Shaping a nanobody against uridine kinase

How does a protein grip a surface where charged side chains lie among aromatic rings? Burying a ring is favorable, but burying a charge without a partner is costly, and this site on uridine kinase from Actinomycetes presents both. All structures here are computed, and whether a swap helps or hurts binding is a prediction that no measurement has checked.

Target sequence: MPTSTYDDLLARVRALVTDLARPPVVAIAGHGGAGKSTLALRLAADLGVTEDQVVGTDGLYARTDTERAAMWDLHDWPALVDLLTRVRAEPTPERLAYRYRWYDGSEGDVDEPMPPVVVVEGIRVVRPELMHLVDLAVWIDLDPVAAAVRAKARNLAQGDSEDELALWDTKWVPEGIEYQRLVRPEELADVVVRSEG

Starting nanobody: QVQLVETGGGLVQAGGSLRLSCVASGGFRRFDGMGWFRQAPGKERDFVAGIKIQYSHKYYQDSVKGRFTISRDNAKNTVYLQMNSLKPEDTAVYYCKAARYSGDGGGVLSEVWGRGTLVTVSS

Computed backbone of the complex, before any changes:
Amino acid sequence: MPTSTYDDLLARVRALVTDLARPPVVAIAGHGGAGKSTLALRLAADLGVTEDQVVGTDGLYARTDTERAAMWDLHDWPALVDLLTRVRAEPTPERLAYRYRWYDGSEGDVDEPMPPVVVVEGIRVVRPELMHLVDLAVWIDLDPVAAAVRAKARNLAQGDSEDELALWDTKWVPEGIEYQRLVRPEELADVVVRSEG
Amino acid sequence: QVQLVETGGGLVQAGGSLRLSCVASGGFRRFDGMGWFRQAPGKERDFVAGIKIQYSHKYYQDSVKGRFTISRDNAKNTVYLQMNSLKPEDTAVYYCKAARYSGDGGGVLSEVWGRGTLVTVSS
Repeated sequence: MPTSTYDDLLARVRALVTDLARPPVVAIAGHGGAGKSTLALRLAADLGVTEDQVVGTDGLYARTDTERAAMWDLHDWPALVDLLTRVRAEPTPERLAYRYRWYDGSEGDVDEPMPPVVVVEGIRVVRPELMHLVDLAVWIDLDPVAAAVRAKARNLAQGDSEDELALWDTKWVPEGIEYQRLVRPEELADVVVRSEG
Repeated sequence: QVQLVETGGGLVQAGGSLRLSCVASGGFRRFDGMGWFRQAPGKERDFVAGIKIQYSHKYYQDSVKGRFTISRDNAKNTVYLQMNSLKPEDTAVYYCKAARYSGDGGGVLSEVWGRGTLVTVSS
């Protein structure tokens, strides 16, 4: 699959802003460490979207505080579906609003002005079940092992233990490989970009 | 090691305002989020507001939404809580918290609490 440049991606999003009567929904996926947040913040800056108007699935974990059973159980997919359905409503809501849950059990509302583009990023947001809610799906092309090298370096700098860092090799990379095998996100995506780091 | 130091507490009349500050010595970028909790006498510590370090997403408990605003200043390693329209029910010791969570969705990897600052709202 040929990759697009950032400028090509930006041009496609701007065309959607022109063509749609509502904010386009742009989904950005890639393996952990592939540069999803870097790309999302770059797009946000170029599109007049503030950082707090970007939706990250790291804020939409499933409502269990304990060990998850499967890779799909990590995130609150019904909450994401609800949010994306609401942002696509006519007339366009004035607010980008959703509920966030801290791992200590506390909850609160995120409530921001509706941005001109709704950027949602996450490791698994490019999937068949969500594509009807997404106007442009983006996959960041970086091998999951190479992406994990970057992520481990970051987590080490954050003080993560050897046991937590080992999860990259024992759990998260294997899960990312399985996701890519099952879903083929590079085939579902409208745009594939190179990781810029 | 990171230490959190709260300032800005005090006595204020109902309807008044206070601004709490939490300085994270050693910085807060190693954490996933920071937030404010409060503990009234005889009660458990309750969440008030949080701010995620990535994307600066702000989260509020229902009872303070519209009255309190959380914000941060990256250059000063400081998180603020602007408290407006204060009520006697807001009387509590306010604690700053910083936390790092597992990427596996299950738990807290590390957390740091401040010593707290007392807010008293008189009727």

Numbering runs sequentially along each chain, with no antibody scheme. Swaps are always in the binder, whose binding loops are CDR1, CDR2 and CDR3. Each mutant is made from, and compared with, the parent sequence, meaning the best design so far.

Problem. What happens when CDR3 takes on bulk through p.Gly103Phe, p.Asp104Tyr and p.Gly106Lys?

Solution. The mutant ranks worse. Binder Asp104 forms salt bridges with target Arg68 and Lys171, whereas tyrosine only rests against target Leu167 and Trp172. Phe103 gives up the glycine's backbone hydrogen bond to target Glu164, and Lys106 hardly reaches the target. Lost polar contacts may outweigh the new packing, though no swap is isolated.

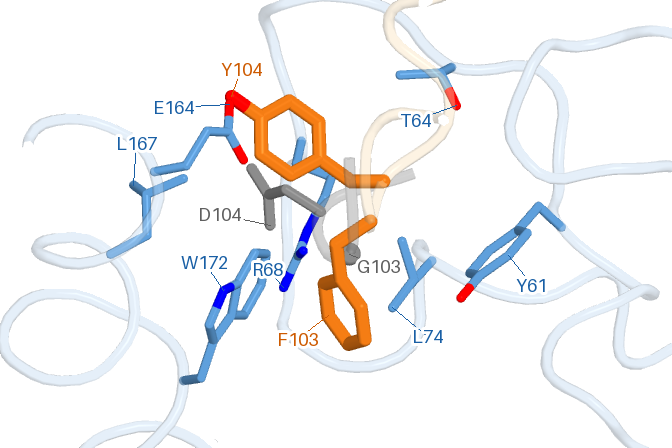
p.Asp104Tyr and p.Gly103Phe near target Arg68, Glu164 and Trp172, with old side chains gray, new ones orange and target residues blue. Throughout, dashed lines are the polar contacts of just the one model drawn; a bond that most other predictions lack is treated as absent in the text.

Problem. How does CDR3 respond to p.Arg100Gly, p.Asp104Glu and p.Gly107Asp?

Solution. It ranks far worse, and the model cannot place the binder reliably. In the parent sequence, Arg100 hydrogen bonds to target Gln158 and pairs with target Asp160. Glycine can replace neither side-chain interaction, although the acidic swaps may also contribute.

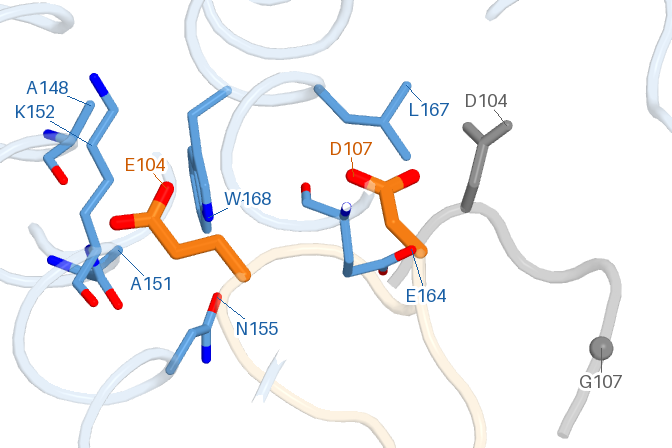
p.Asp104Glu and p.Gly107Asp, overlaid on the parent's pose, near target Lys152, Glu164 and Trp168.

Problem. What comes of combining p.His57Arg and p.Tyr59Met in CDR2 with p.Arg100Ser in CDR3?

Solution. The set is predicted to be strongly deleterious, with no dependable pose. Binder His57 normally hydrogen bonds to the backbone of target Val54, and Tyr59 lies against target Tyr100 and Gly108. Both rings go along with Arg100's charge, so blame cannot be divided.

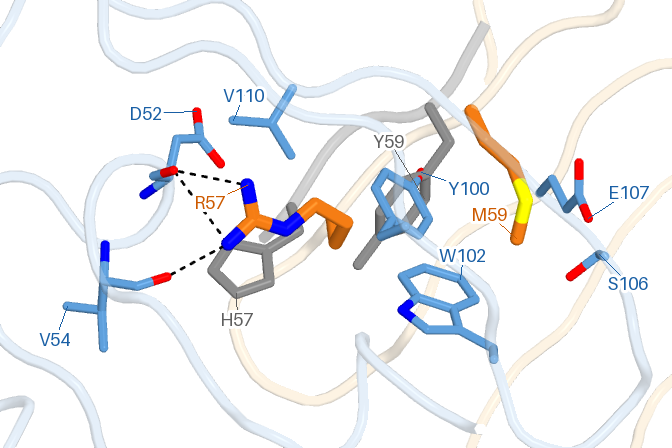
p.His57Arg and p.Tyr59Met near target Asp52, Val54 and Tyr100.

Problem. Consider p.Lys52Met in CDR2 with p.Arg100Tyr and p.Gly107Thr in CDR3. Which way does the prediction move?

Solution. By the model, this mutant is much less likely to bind, and its placement is uncertain. Binder Lys52 and Gly107 only graze the target in the parent sequence. The clearest loss is Arg100's salt bridge to target Asp160, which a neutral tyrosine cannot form.

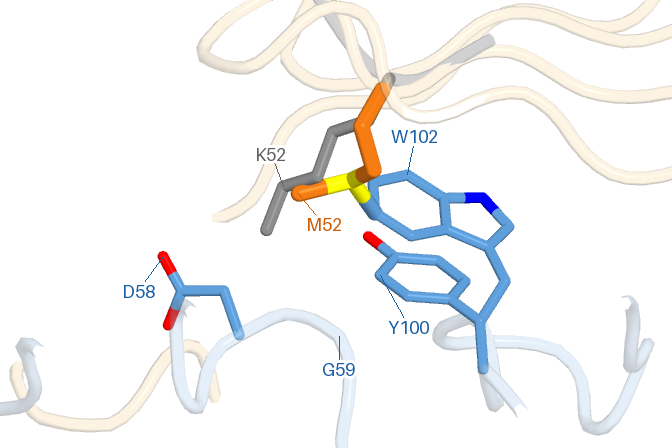
p.Lys52Met near target Asp58, Tyr100 and Trp102.

Problem. What does p.Tyr55Arg, exchanging a CDR2 ring for a positive charge, do alone?

Solution. The mutant ranks far worse and has no trustworthy pose. Binder Tyr55 nestles against target Ser37, Leu41 and Val54, hydrogen bonds to target Glu121, and pairs backbones with target Asp52. Arginine might seem to suit the glutamate, but this partly greasy site probably needs the ring's shape.

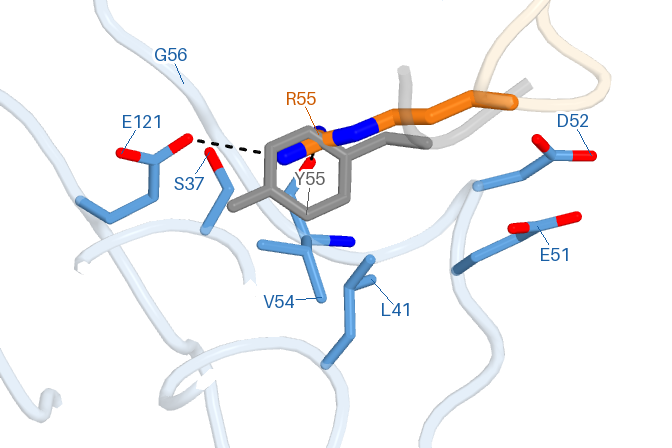
p.Tyr55Arg among target Ser37, Leu41, Val54 and Glu121.

Problem. What is the effect of adding a hydrophobic side chain to CDR3 with p.Gly105Leu?

Solution. The swap is predicted to be deleterious. Glycine's backbone hydrogen bond to target Tyr103 gives way to leucine packing on target Trp172. Nearby, binder Ser102 and Gly103 lose their hydrogen bonds to target Glu164, as does binder Asp104 to Trp172. Leucine apparently offers too little in return.

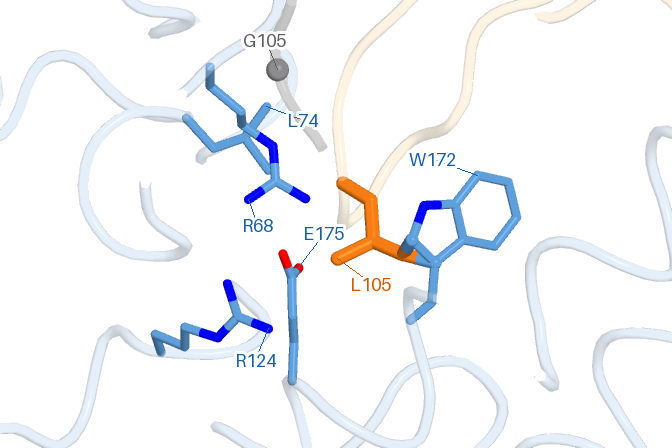
p.Gly105Leu near target Leu74, Arg124 and Trp172, with the old binder overlaid on the new pose.

Problem. How do p.Arg30Ser in CDR1 and p.Gly50Trp and p.Lys58Arg in CDR2 fare together?

Solution. They rank far worse, leaving the pose unresolved. In the parent sequence, Arg30 leans on target Gln158, Lys58 pairs with target Asp52 and Glu112, and Gly50 makes no lasting contact. Tryptophan might crowd the binder itself, but the cause is not isolated.

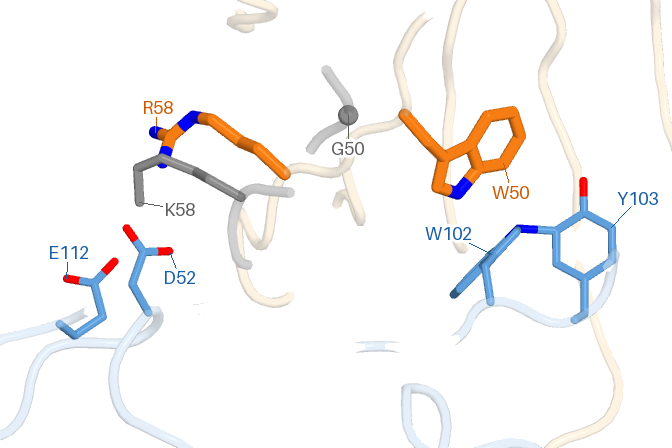
p.Lys58Arg and p.Gly50Trp near target Asp52, Trp102 and Glu112.

Problem. What follows from p.Tyr55Asn and p.Ser56Lys in CDR2, plus p.Tyr101Val in CDR3?

Solution. Binding becomes much less likely in the model, which finds no convincing pose. The swaps remove binder Tyr55's ring, Ser56's hydroxyl beside target Glu51, and Tyr101's ring against target Trp102. The result fits a need for Tyr55 without proving it.

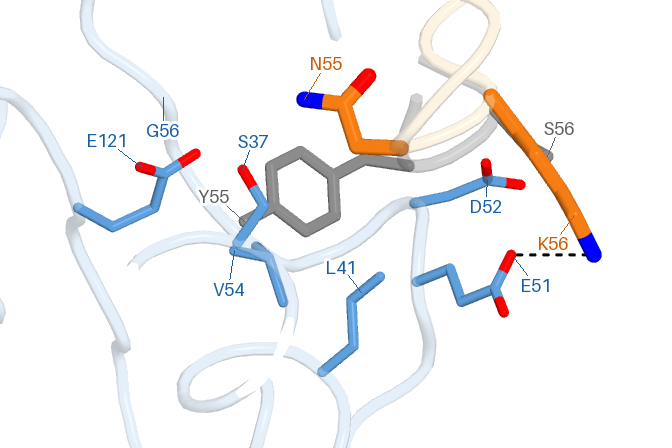
p.Tyr55Asn and p.Ser56Lys near target Leu41, Glu51 and Glu121.

Problem. How does a branched side chain compare with a ring in CDR2, through p.Tyr59Ile?

Solution. The mutant ranks worse. Isoleucine leaves target Tyr100, keeps target Gly108, and touches target Trp102, Ser106 and Glu107. Meanwhile, framework Phe47 loses its packing on the target, and binder Tyr60 loses its backbone hydrogen bond to target Asp109. The ring may help keep this stretch aligned with the target's strand.

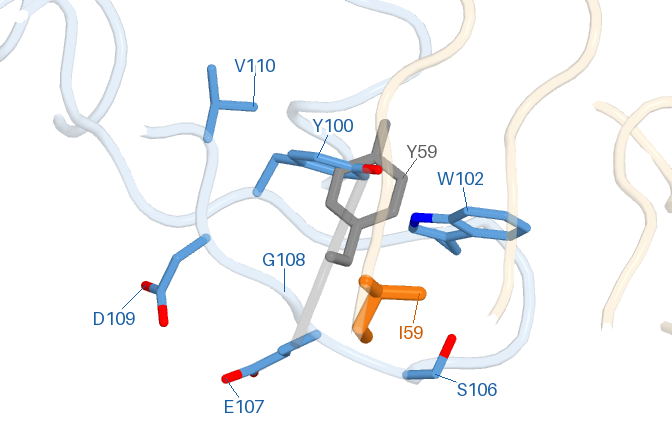
p.Tyr59Ile beside target Tyr100, Trp102 and Ser106 through Val110.

Problem. What does a negative charge do in CDR3, introduced by p.Gly105Asp?

Solution. It is predicted to be beneficial, and the mutant becomes the parent sequence. The pose shifts. In place of glycine's backbone bond to target Tyr103, aspartate forms a salt bridge with target Arg124, sits against target Leu74, His75 and Ile123, and bonds through its backbone to target Trp172. Binder Lys52 also pairs with target Asp58. Hydrogen bonds to target Glu164 disappear, as with leucine, but here the new polar anchoring plausibly compensates.

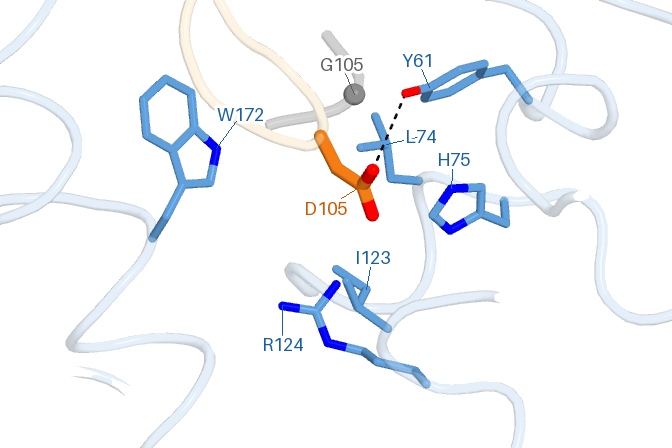
p.Gly105Asp near target His75, Arg124 and Trp172, with the old binder overlaid on the new pose.

Problem. With Asp105 in place, what does p.Arg30Gly do in CDR1?

Solution. It ranks far worse. Arginine and glycine alike only skim target Gln158, so local contacts do not explain the drop. Farther away, binder Tyr101 loses packing on target Asp58 and binder Gly103 loses a backbone bond to target Asn155, suggesting an indirect effect on CDR3.

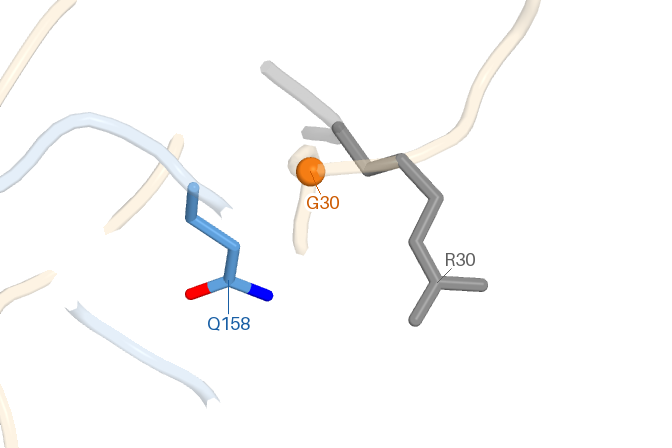
p.Arg30Gly beside target Gln158.

Problem. How does a small addition to CDR3, p.Gly103Ser, affect the ranking?

Solution. The mutant ranks worse. Serine touches target Trp172 but lacks glycine's backbone hydrogen bond to target Asn155, and binder Tyr101 lets go of target Asp58. Glycine may permit a loop shape that side chains disfavor.

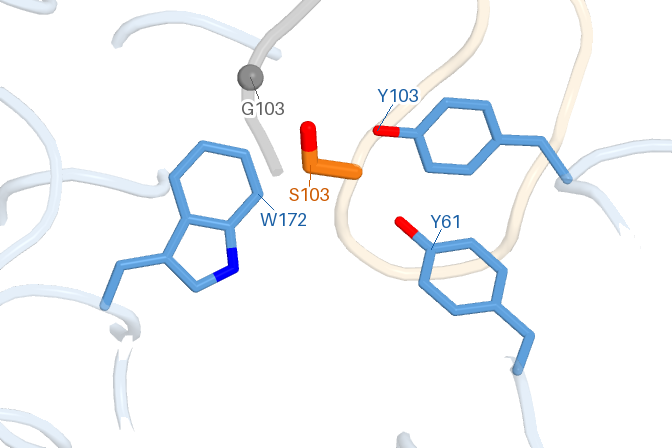
p.Gly103Ser near target Tyr61, Tyr103 and Trp172, with the old binder overlaid on the new pose.

Problem. What results from p.Arg100Gln, p.Ser102Pro and p.Gly107Pro, all in CDR3?

Solution. The combination is predicted to be highly deleterious, and no reliable pose emerges. Glutamine lacks arginine's charge for target Asp160. The prolines constrain the backbone where binder Ser102 meets target Glu164 and Gly107 hydrogen bonds to target Tyr103. Any of these could matter.

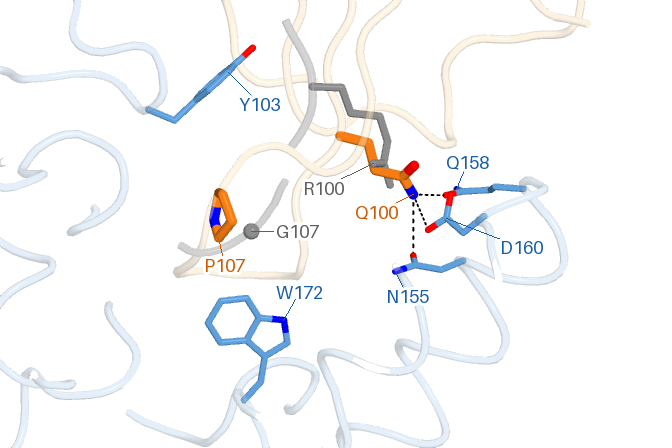
p.Arg100Gln and p.Gly107Pro near target Tyr103, Gln158 and Asp160.

Problem. Where do the CDR3 swaps p.Arg100Thr, p.Gly103Ala and p.Gly107Ala leave the design?

Solution. It is far less likely to bind, by the model. Thr100 keeps none of arginine's steady contacts. Ala103 bonds through its backbone to target Tyr61 instead of Asn155, and Ala107 loses the bond to target Tyr103. Binder Tyr101 also releases target Asp58, suggesting that the swaps jointly rearrange the loop.

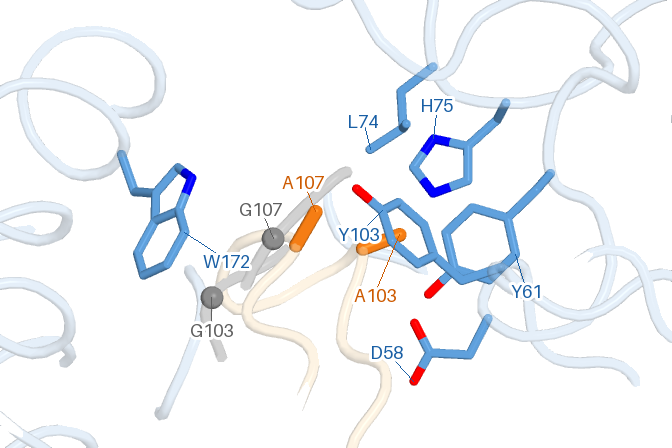
p.Gly103Ala and p.Gly107Ala near target Tyr61, Tyr103 and Trp172, with the old binder overlaid on the new pose.

Problem. What happens when p.Gly107Tyr alone puts a ring into CDR3?

Solution. The mutant ranks far worse. Tyrosine packs against target Tyr103, replacing glycine's backbone hydrogen bond to it. Binder Asp32 and Ala99 lose touch with target Trp102, and binder Tyr101 loses its hydrogen bond to target Asp58. The bulk probably displaces its neighbors.

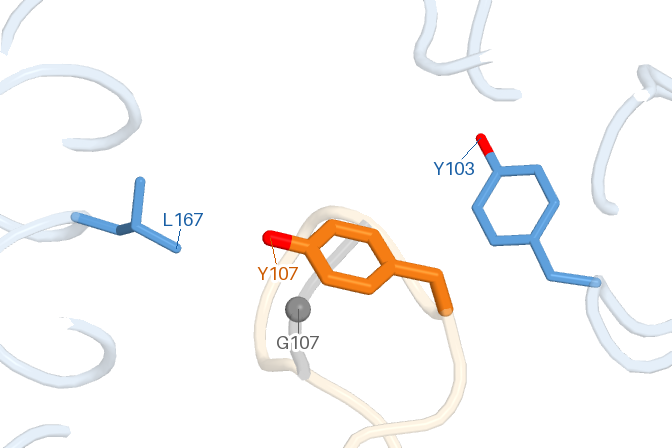
p.Gly107Tyr near target Tyr103 and Leu167, with the old binder overlaid on the new pose.

Problem. What do p.Gln54Leu and p.His57Thr in CDR2 do alongside p.Asp105Tyr in CDR3?

Solution. This mutant ranks better and is carried forward as the parent sequence. Tyr105 gives up aspartate's salt bridge to target Arg124, but hydrogen bonds to the backbone of target Gly32 and lies against target Ile123, Trp168 and Trp172. Leu54 packs on target Ser37, where glutamine made a hydrogen bond. Thr57 stays against target Tyr100 without histidine's hydrogen bonds. A polar-tipped ring among tryptophans is an appealing explanation, but the credit belongs to the set.

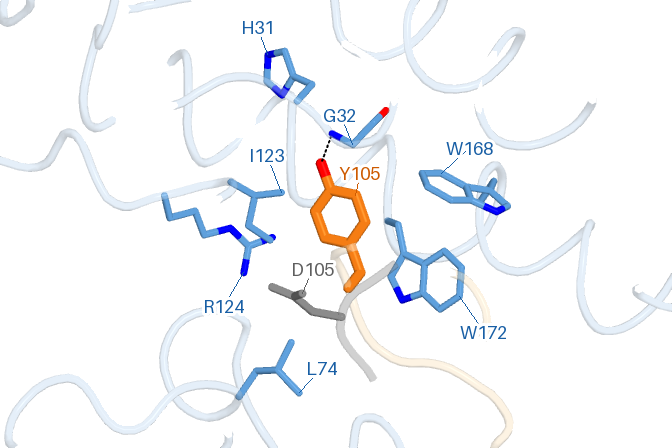
p.Asp105Tyr among target Gly32, Ile123, Trp168 and Trp172.

Problem. What does p.Arg100Met, long but uncharged, do in CDR3?

Solution. The model predicts a strongly deleterious effect. Methionine still rests against target Gln158, but arginine's hydrogen bond to it and salt bridge to target Asp160 are gone. This isolated swap suggests that the charged tip is what matters, consistent with every earlier replacement of Arg100.

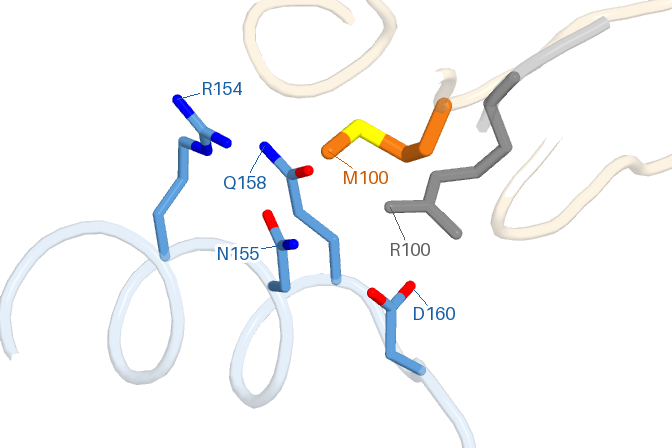
p.Arg100Met near target Gln158 and Asp160.

Problem. How does the binder take p.Gly33Gln in CDR1 with p.Lys52Asp and p.Lys58Arg in CDR2?

Solution. It ranks worse. Gln33 gains a hydrogen bond to target Trp102, and Arg58 preserves lysine's pairing with target Asp52 and Glu112. Binder Asp52, however, loses lysine's salt bridge to target Asp58 and its packing on target Tyr100 and Trp102. That charge reversal is a likely, though unisolated, cause.

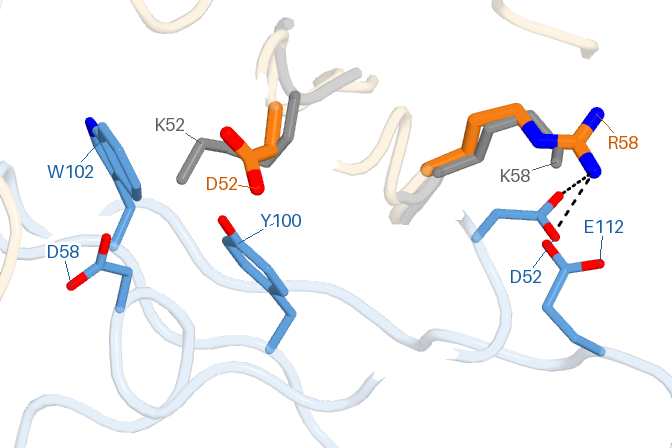
p.Lys58Arg and p.Lys52Asp near target Asp52, Asp58 and Glu112.

The best design overall carries p.Gln54Leu, p.His57Thr and p.Gly105Tyr, the last reached by way of aspartate. It ranks far better than the start, and its interface is predicted with confidence.

Final sequence: QVQLVETGGGLVQAGGSLRLSCVASGGFRRFDGMGWFRQAPGKERDFVAGIKILYSTKYYQDSVKGRFTISRDNAKNTVYLQMNSLKPEDTAVYYCKAARYSGDYGGVLSEVWGRGTLVTVSS

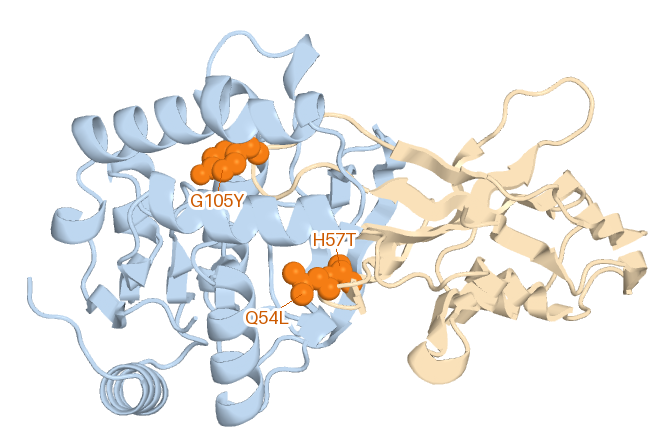
The final complex, with the target pale blue, the binder pale orange and side chains that differ from the start as orange spheres.

What, then, does this target want? The predictions favor positive binder side chains facing its acids: Arg100 at target Asp160, Lys52 at target Asp58, Lys58 at target Asp52 and Glu112, and framework Lys65 at target Asp109 and Asp111. Of these, only Arg100 is tested alone. They also favor aromatic rings, with binder Tyr55 between target Leu41 and Glu121, Tyr59 on target Tyr100, and Tyr101 against target Trp102.

At binder position 105, the model prefers a side chain that both packs and finds a polar partner: aspartate, or tyrosine in company with Leu54 and Thr57, but not leucine. It favors keeping binder Gly103 and Gly107, and also Arg30, despite that residue's faint contact. The swaps it disfavors neutralize Arg100, remove the rings at 55 and 59, or gain local packing by disturbing the hydrogen bonds of CDR3.